Sequence changes in a minibinder against SigI

The target is the RNA polymerase sigma factor SigI from Acetivibrio saccincola.

Target sequence: MYPDIINESVEKNKDNEEELAEHRRLELQQLKEQLKEWEIHFFDLIKESPKQESARLMVSQVVRFILSRRGMLEKTKESKTLPMDEIEKYLKIPRKKIETVQKYIIAVLLICTGDFHLIKEHVNFINGM

Starting binder sequence: QTEIEKKLAKMIKYLLAYIIIAYIENNGDDDIDDEILDAFFDWDDDEEDRLLRRIIRRALRRRRRRRA

Predicted complex (target, then binder):
């Protein structure tokens, strides 16, 4: 039995958790700064969060659509706006419904396509359970 | 496709909860605490949503104790 090895592993796990927490904080600051470029604040994400399952499904459909079309994400980032005409045309979702969750959709796009590695890992782990 | 979209929708819910919890635990700005609480009172009333609200409230109380 190797008690020193076991204790060292426990101490490394504690240090690793604190290091991961700090890296997550830094990722959140980067996300906050990127969202600010879109005039989106953290409060907006709380207010626009899709409260009902049907709204969350709609958000997922829009996110998948934008990511699946060549060049559409890049155009969206360039214009700083969602491609409302294409969403309405192809997904048959009324513009006013999209507008109620617009800032949240943008945040999901930025997280999914950006360097938010730790945020994505944590969310995927919980979702996969 | 519907099954994949359901998993993504669940991820979207957990993503918001994760962001809020991580913000609170990393000494986020106290000025939005009331707004965080108000947003979670508007969520669906299923068992998962109640659990997430409880975890967020616990994190808020723990942060307040550290600052007091």
């Amino acid at each position: 039995m190797y008690p020193d090895i076991i204790n060292e592993s426990v101490e490394k796990n504690k240090d690793n958790e604190e290091e991961l927490a700090e890296h997550r904080r830094l990722e959140l600051q980067q996300l906050k700064e990127q969202l600010k470029e879109w005039e989106i604040h953290f409060f907006d994400l709380i207010k626009e969060s899709p409260k009902q399952e049907s709204a969350r499904l709609m958000v997922s459909q829009v996110v998948r659509f934008i990511l699946s079309r060549r060049g559409m994400l890049e155009k969206t980032k360039e214009s700083k706006t969602l491609p409302m005409d294409e969403i309405e045309k192809y997904l048959k979702i009324p513009r006013k419904k999209i507008e109620t969750v617009q800032k949240y959709i943008i945040a999901v796009l930025l997280i999914c396509t950006g360097d938010f590695h730790l945020i994505k890992e944590h969310v995927n782990f919980i979702n996969g359970m | 496709q519907t099954e994949i979209e359901k998993k993504l929708a669940k991820m979207i819910k957990y993503l918001l909860a994760y962001i809020i919890i991580a913000y609170i635990e990393n000494n986020g700005d106290d000025d939005i605490d009331d707004e965080i609480l108000d947003a979670f009172f508007d969520w669906d009333d299923d068992e998962e949503d109640r659990l997430l609200r409880r975890i967020i409230r616990r994190a808020l109380r723990r942060r307040r104790r550290r600052r007091a």

All structures and effects on binding described here are computed, not measured, and may be mistaken.

(1) The starting binder serves as the working design. The first mutant changes E5D and Y23A in its first helix; neither old residue has known contacts, because the binder has no reliably modelled position on the target. The mutant is about as good a predicted binder as before. It too lacks a settled position and is not kept.

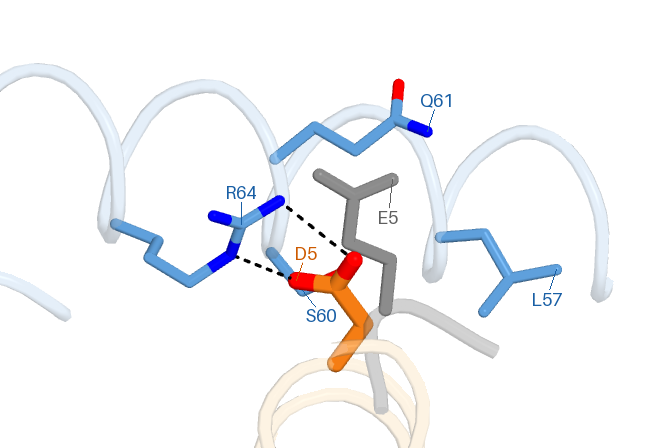
Binder change E5D near target L57, S60, Q61 and R64, with the old side chain gray, the new one orange and target residues blue. Dashes in these pictures mark polar contacts in a single prediction; a bond that most other predictions lack is treated as absent in the text.

(2) Q1R alters the binder's N-terminus, while E5P, I19R and A22F alter helix 1, all at sites without established partners. The result is a poorer predicted binder. Its placement stays uncertain, and proline may disturb the start of the helix.

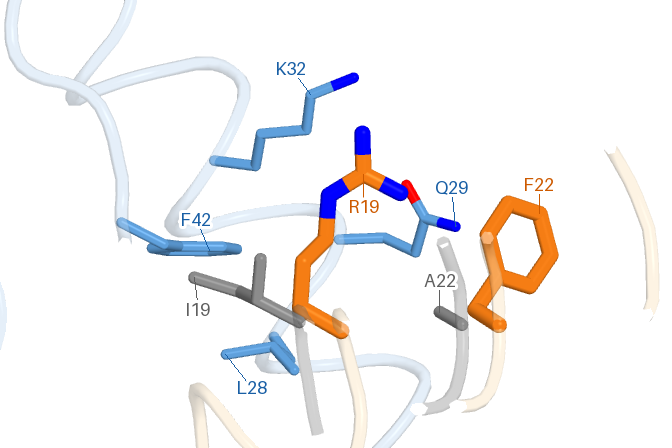
Binder changes I19R and A22F near target L28, Q29, K32 and F42, with the old binder superimposed on the new pose.

(3) E5M, I12P and I19Q in helix 1 accompany A39F in helix 2, again with no dependable contacts to lose. This mutant is also a poorer predicted binder. No firm interface appears; a proline in mid-helix, which cannot donate a backbone hydrogen bond, is a plausible liability.

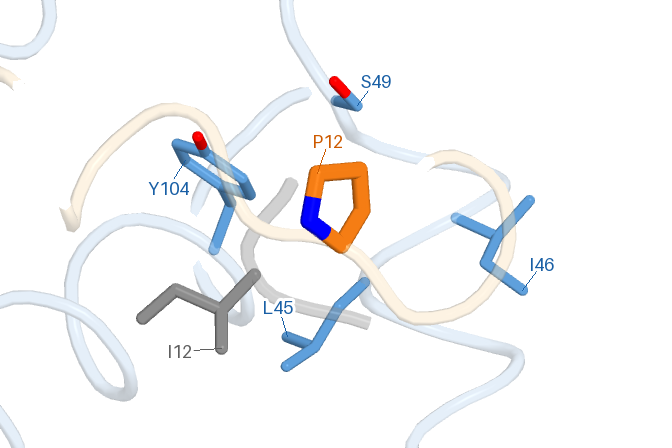
Binder change I12P near target L45, I46, S49 and Y104, with the old binder superimposed on the new pose.

(4) A9L enlarges one helix 1 residue and N26R gives another a positive charge, neither having a known partner. Together they make a poorer predicted binder, and there are no trustworthy contacts to explain why.

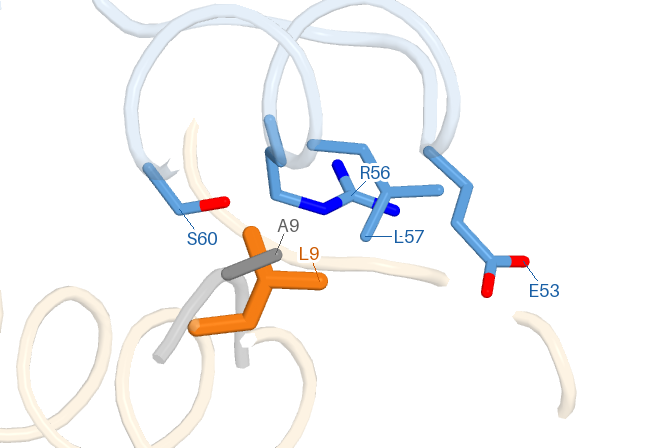
Binder change A9L near target E53, R56, L57 and S60.

(5) E5D, K13N, L15R and L16F all fall in helix 1, whose contacts remain undefined. A poorer predicted binder results. Trading leucine for arginine could cost a useful nonpolar surface, but the position on the target is too uncertain to tell.

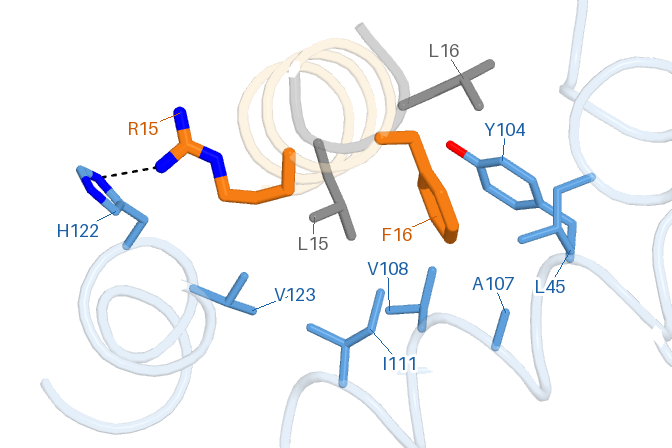
Binder changes L16F and L15R near target L45, Y104, V108, I111 and H122.

(6) E5P, K7L and L15F in helix 1 are combined with A39G in helix 2, none replacing an established contact. The mutant proves a poorer predicted binder and still has no clear placement. Proline and glycine both tend to destabilize helices, which may contribute.

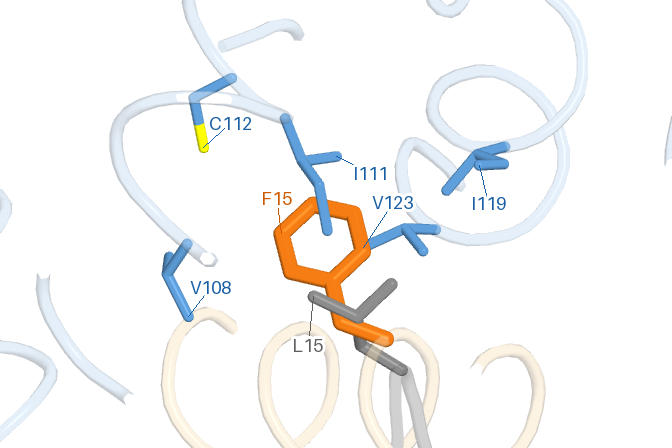
Binder change L15F near target V108, I111, C112, I119 and V123.

(7) M11R and K13A in effect move a positive charge along helix 1, between sites with no known partners. The pair gives a poorer predicted binder, with no reliable interface to suggest a cause.

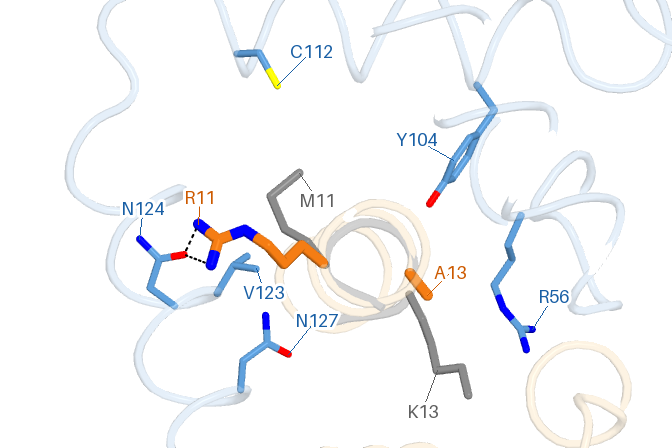
Binder changes M11R and K13A near target R56, Y104, C112, V123 and N124.

(8) I19Y and Y23K replace neighbours on one face of helix 1, whose contacts are likewise unknown. This is a poorer predicted binder. Its position remains unresolved, and the starting sequence is still the working design.

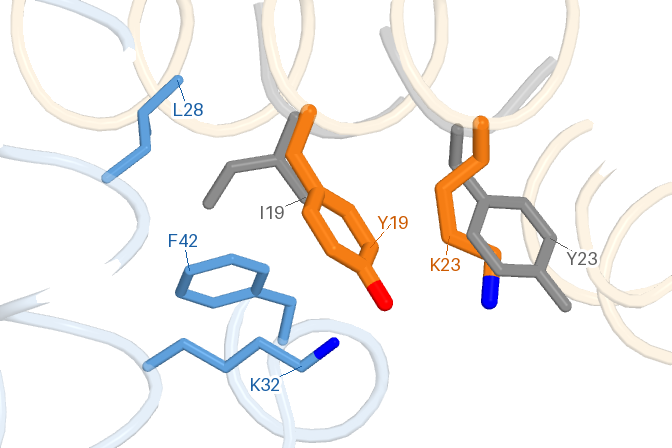
Binder changes I19Y and Y23K near target L28, K32 and F42, with the old binder superimposed on the new pose.

(9) K7R, I12F, Y14R and A22E change helix 1 residues that have no established contacts. The mutant is a far better predicted binder and becomes the working design. The binder now has a defined position: F12 lies against target V59, S60, V63 and V108, and E22 against target L28, while R7 and R14 make no consistent contact. The large phenylalanine ring may anchor the helix on a mostly nonpolar patch, although no single change can be credited.

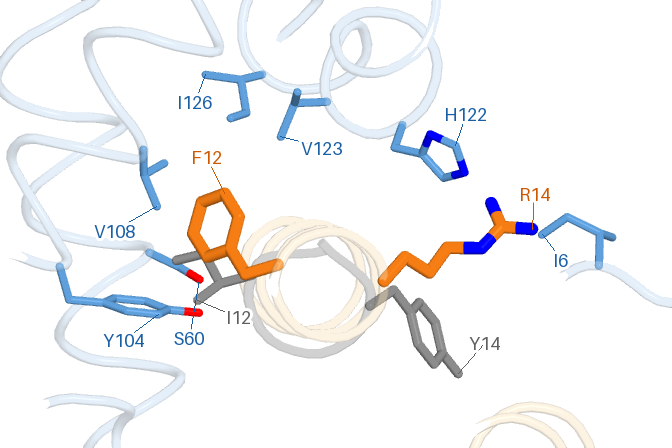
Binder changes I12F and Y14R near target S60, Y104, V108, H122, V123 and I126.

(10) Next come R7F, L8Q, R14F and I21F in helix 1. Of the old residues, only L8 steadily touches the target, at S60. The outcome is a far poorer predicted binder, and the defined position is lost. Glutamine may suit the interface less than leucine, or the added aromatic rings may favor competing orientations.

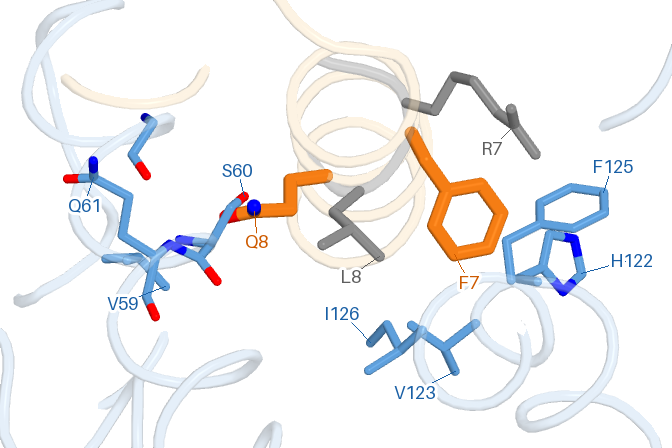
Binder changes L8Q and R7F near target L57, S60, H122, F125 and I126, with the mutant superimposed on the earlier design's pose.

(11) M11Q replaces a methionine resting on target F125, and K13A removes a lysine lying against the similarly charged target R56. These changes yield a far poorer predicted binder. Q11 touches target F125 and I126 and hydrogen-bonds to the I126 backbone, while A13 only grazes target Y104. Binder L16 gains contact with target L45, but binder D42 loses its salt bridge to target R56 and binder D38 leaves target K51. Those losses may outweigh any relief of charge repulsion.

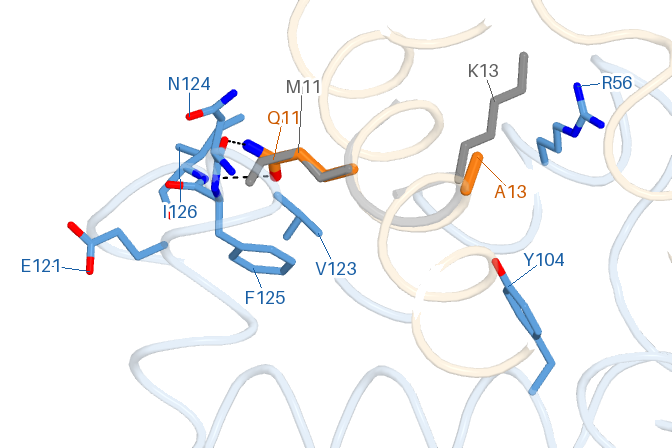
Binder changes M11Q and K13A near target R56, Y104, F125 and I126.

(12) N26E changes a helix 1 residue with no steady partner, and I32L a helix 2 residue that touches target F43. The mutant is a far poorer predicted binder. Yet E26 forms a salt bridge with target K32, and L32 reaches both target F43 and I46. Elsewhere, binder K6 meets target L57, while binder F12 loses target S60 and binder D38 loses target K51. The local gains may come at the expense of the overall fit.

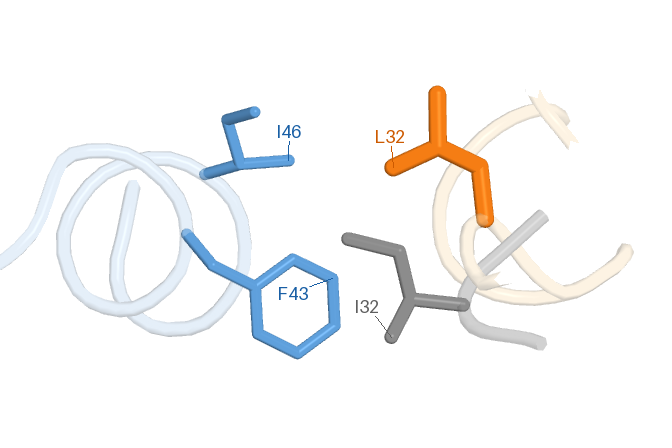
Binder change I32L near target F43 and I46.

(13) I21L in helix 1 and D31E in the following loop are conservative changes at residues without lasting target contacts. They produce a far poorer predicted binder. Neither new residue engages the target, but the binder shifts, separating its E5, F12 and Y23 from target S60, V59 and I46, respectively. The contacts do not reveal what causes the shift.

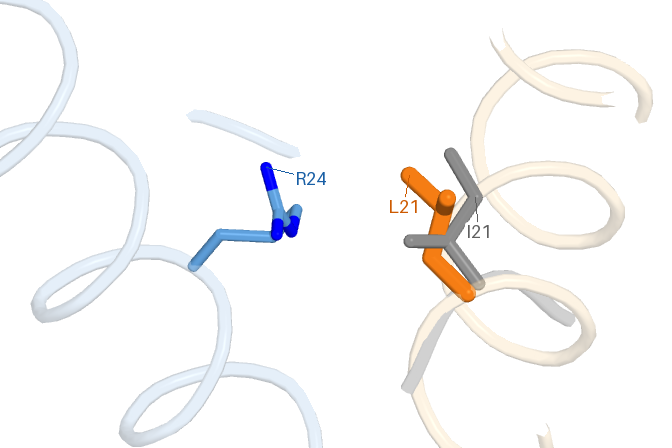
Binder change I21L near target R24, with the old binder superimposed on the new pose.

(14) M11Q is now paired with L16D; the methionine touches target F125 and the leucine target S49. This mutant is a better predicted binder and replaces the working design. Q11 lies against target H122 and F125, and D16 hydrogen-bonds to target S49 and Y104. The binder also shifts, moving its E5 from target S60 to L57 and the similarly charged E53. Aspartate plausibly suits position 16 because it accepts hydrogen bonds from the serine and tyrosine hydroxyls, which leucine cannot. M11Q also appears in mutant 11, so the contrast suggests that the accompanying change matters, without isolating either.

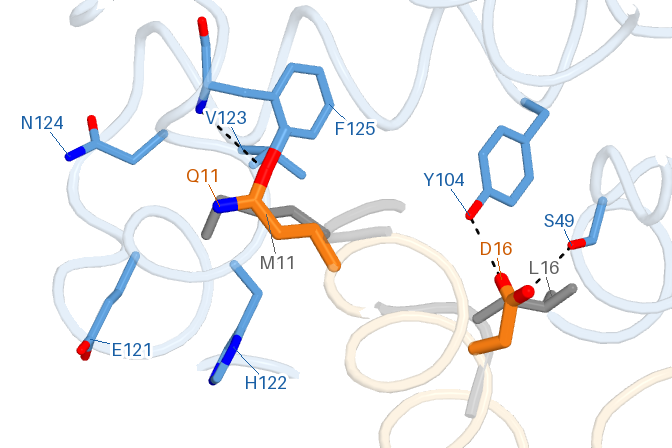
Binder changes M11Q and L16D near target S49, Y104, H122 and F125.

(15) E22R, Y23D and E25D in helix 1 are joined by L51M in helix 3. Binder E22 forms a salt bridge with target R25, hydrogen-bonds to target Q29 and touches target L28 and F42. Binder Y23 covers target F42, F43 and I46, while E25 and L51 have no steady partners. A far poorer predicted binder emerges, with no reliable placement. Arginine at 22 would probably repel target R25, and aspartate at 23 would put a charge against a nonpolar patch.

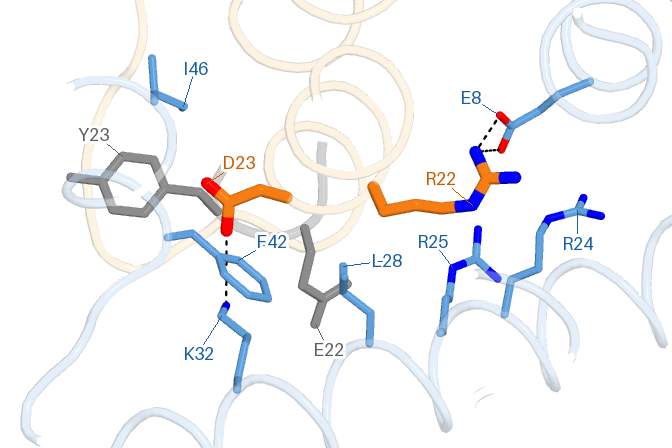
Binder changes E22R and Y23D near target R25, L28, F42 and I46.

(16) Y23A removes the ring lying on target F42, F43 and I46, and I32L reshapes a side chain touching target F43 and I46. The combination is a better predicted binder and is kept. A23 only brushes target F42 and I46, and L32 retains target F43. Farther along helix 1, I4 gains target F125, L8 gains target I126, and Q11 hydrogen-bonds to the backbone of target E121; binder A39 loses target K51. A smaller, uncharged residue at 23 may let the helix settle more closely. Neither change brings improvement in its earlier setting (mutants 1 and 12), so any benefit seems to depend on the surrounding sequence.

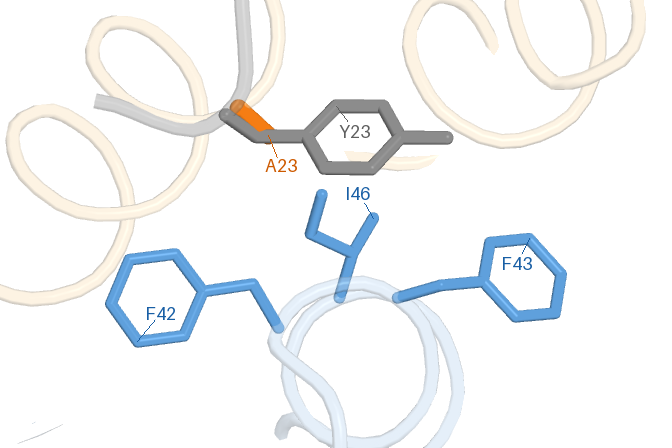
Binder change Y23A near target F42, F43 and I46.

Mutant 16 is the best design overall, a far better predicted binder than the start, with a confidently modelled interface. It carries K7R, M11Q, I12F, Y14R, L16D, A22E, Y23A and I32L.

Final binder sequence: QTEIEKRLAKQFKRLDAYIIIEAIENNGDDDLDDEILDAFFDWDDDEEDRLLRRIIRRALRRRRRRRA

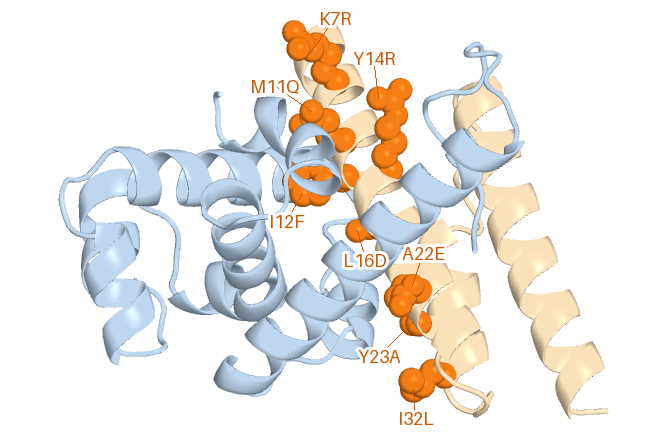
The final complex, with the target pale blue, the binder pale orange and side chains that differ from the start as orange spheres.

The predictions favor a binder whose first helix carries most of the interface. Its nonpolar residues include I4 and L8 on target F125, an aromatic F12 among target P50, R56, V59, Y104 and I126, and L15 on target I111. Binder I19 and I20 cover target F42, L45 and I46, with L32 from helix 2 on target F43.

Polar residues are favored where they find matching partners: glutamine at binder position 11 for the target backbone at E121, F125 and I126, aspartate at 16 for target S49 and Y104, and glutamate at 22 for target R25. Binder Y18 and N26 add hydrogen bonds to target R24 and R25, respectively, and a small alanine suffices at 23.

The predictions argue against proline in helix 1, a polar residue at binder position 8, a positive charge at 22 and either charge at 23, although each was tested only alongside other changes. They also favor judging the whole interface, since a new salt bridge or the removal of a like-charge pair can accompany a far poorer predicted binder.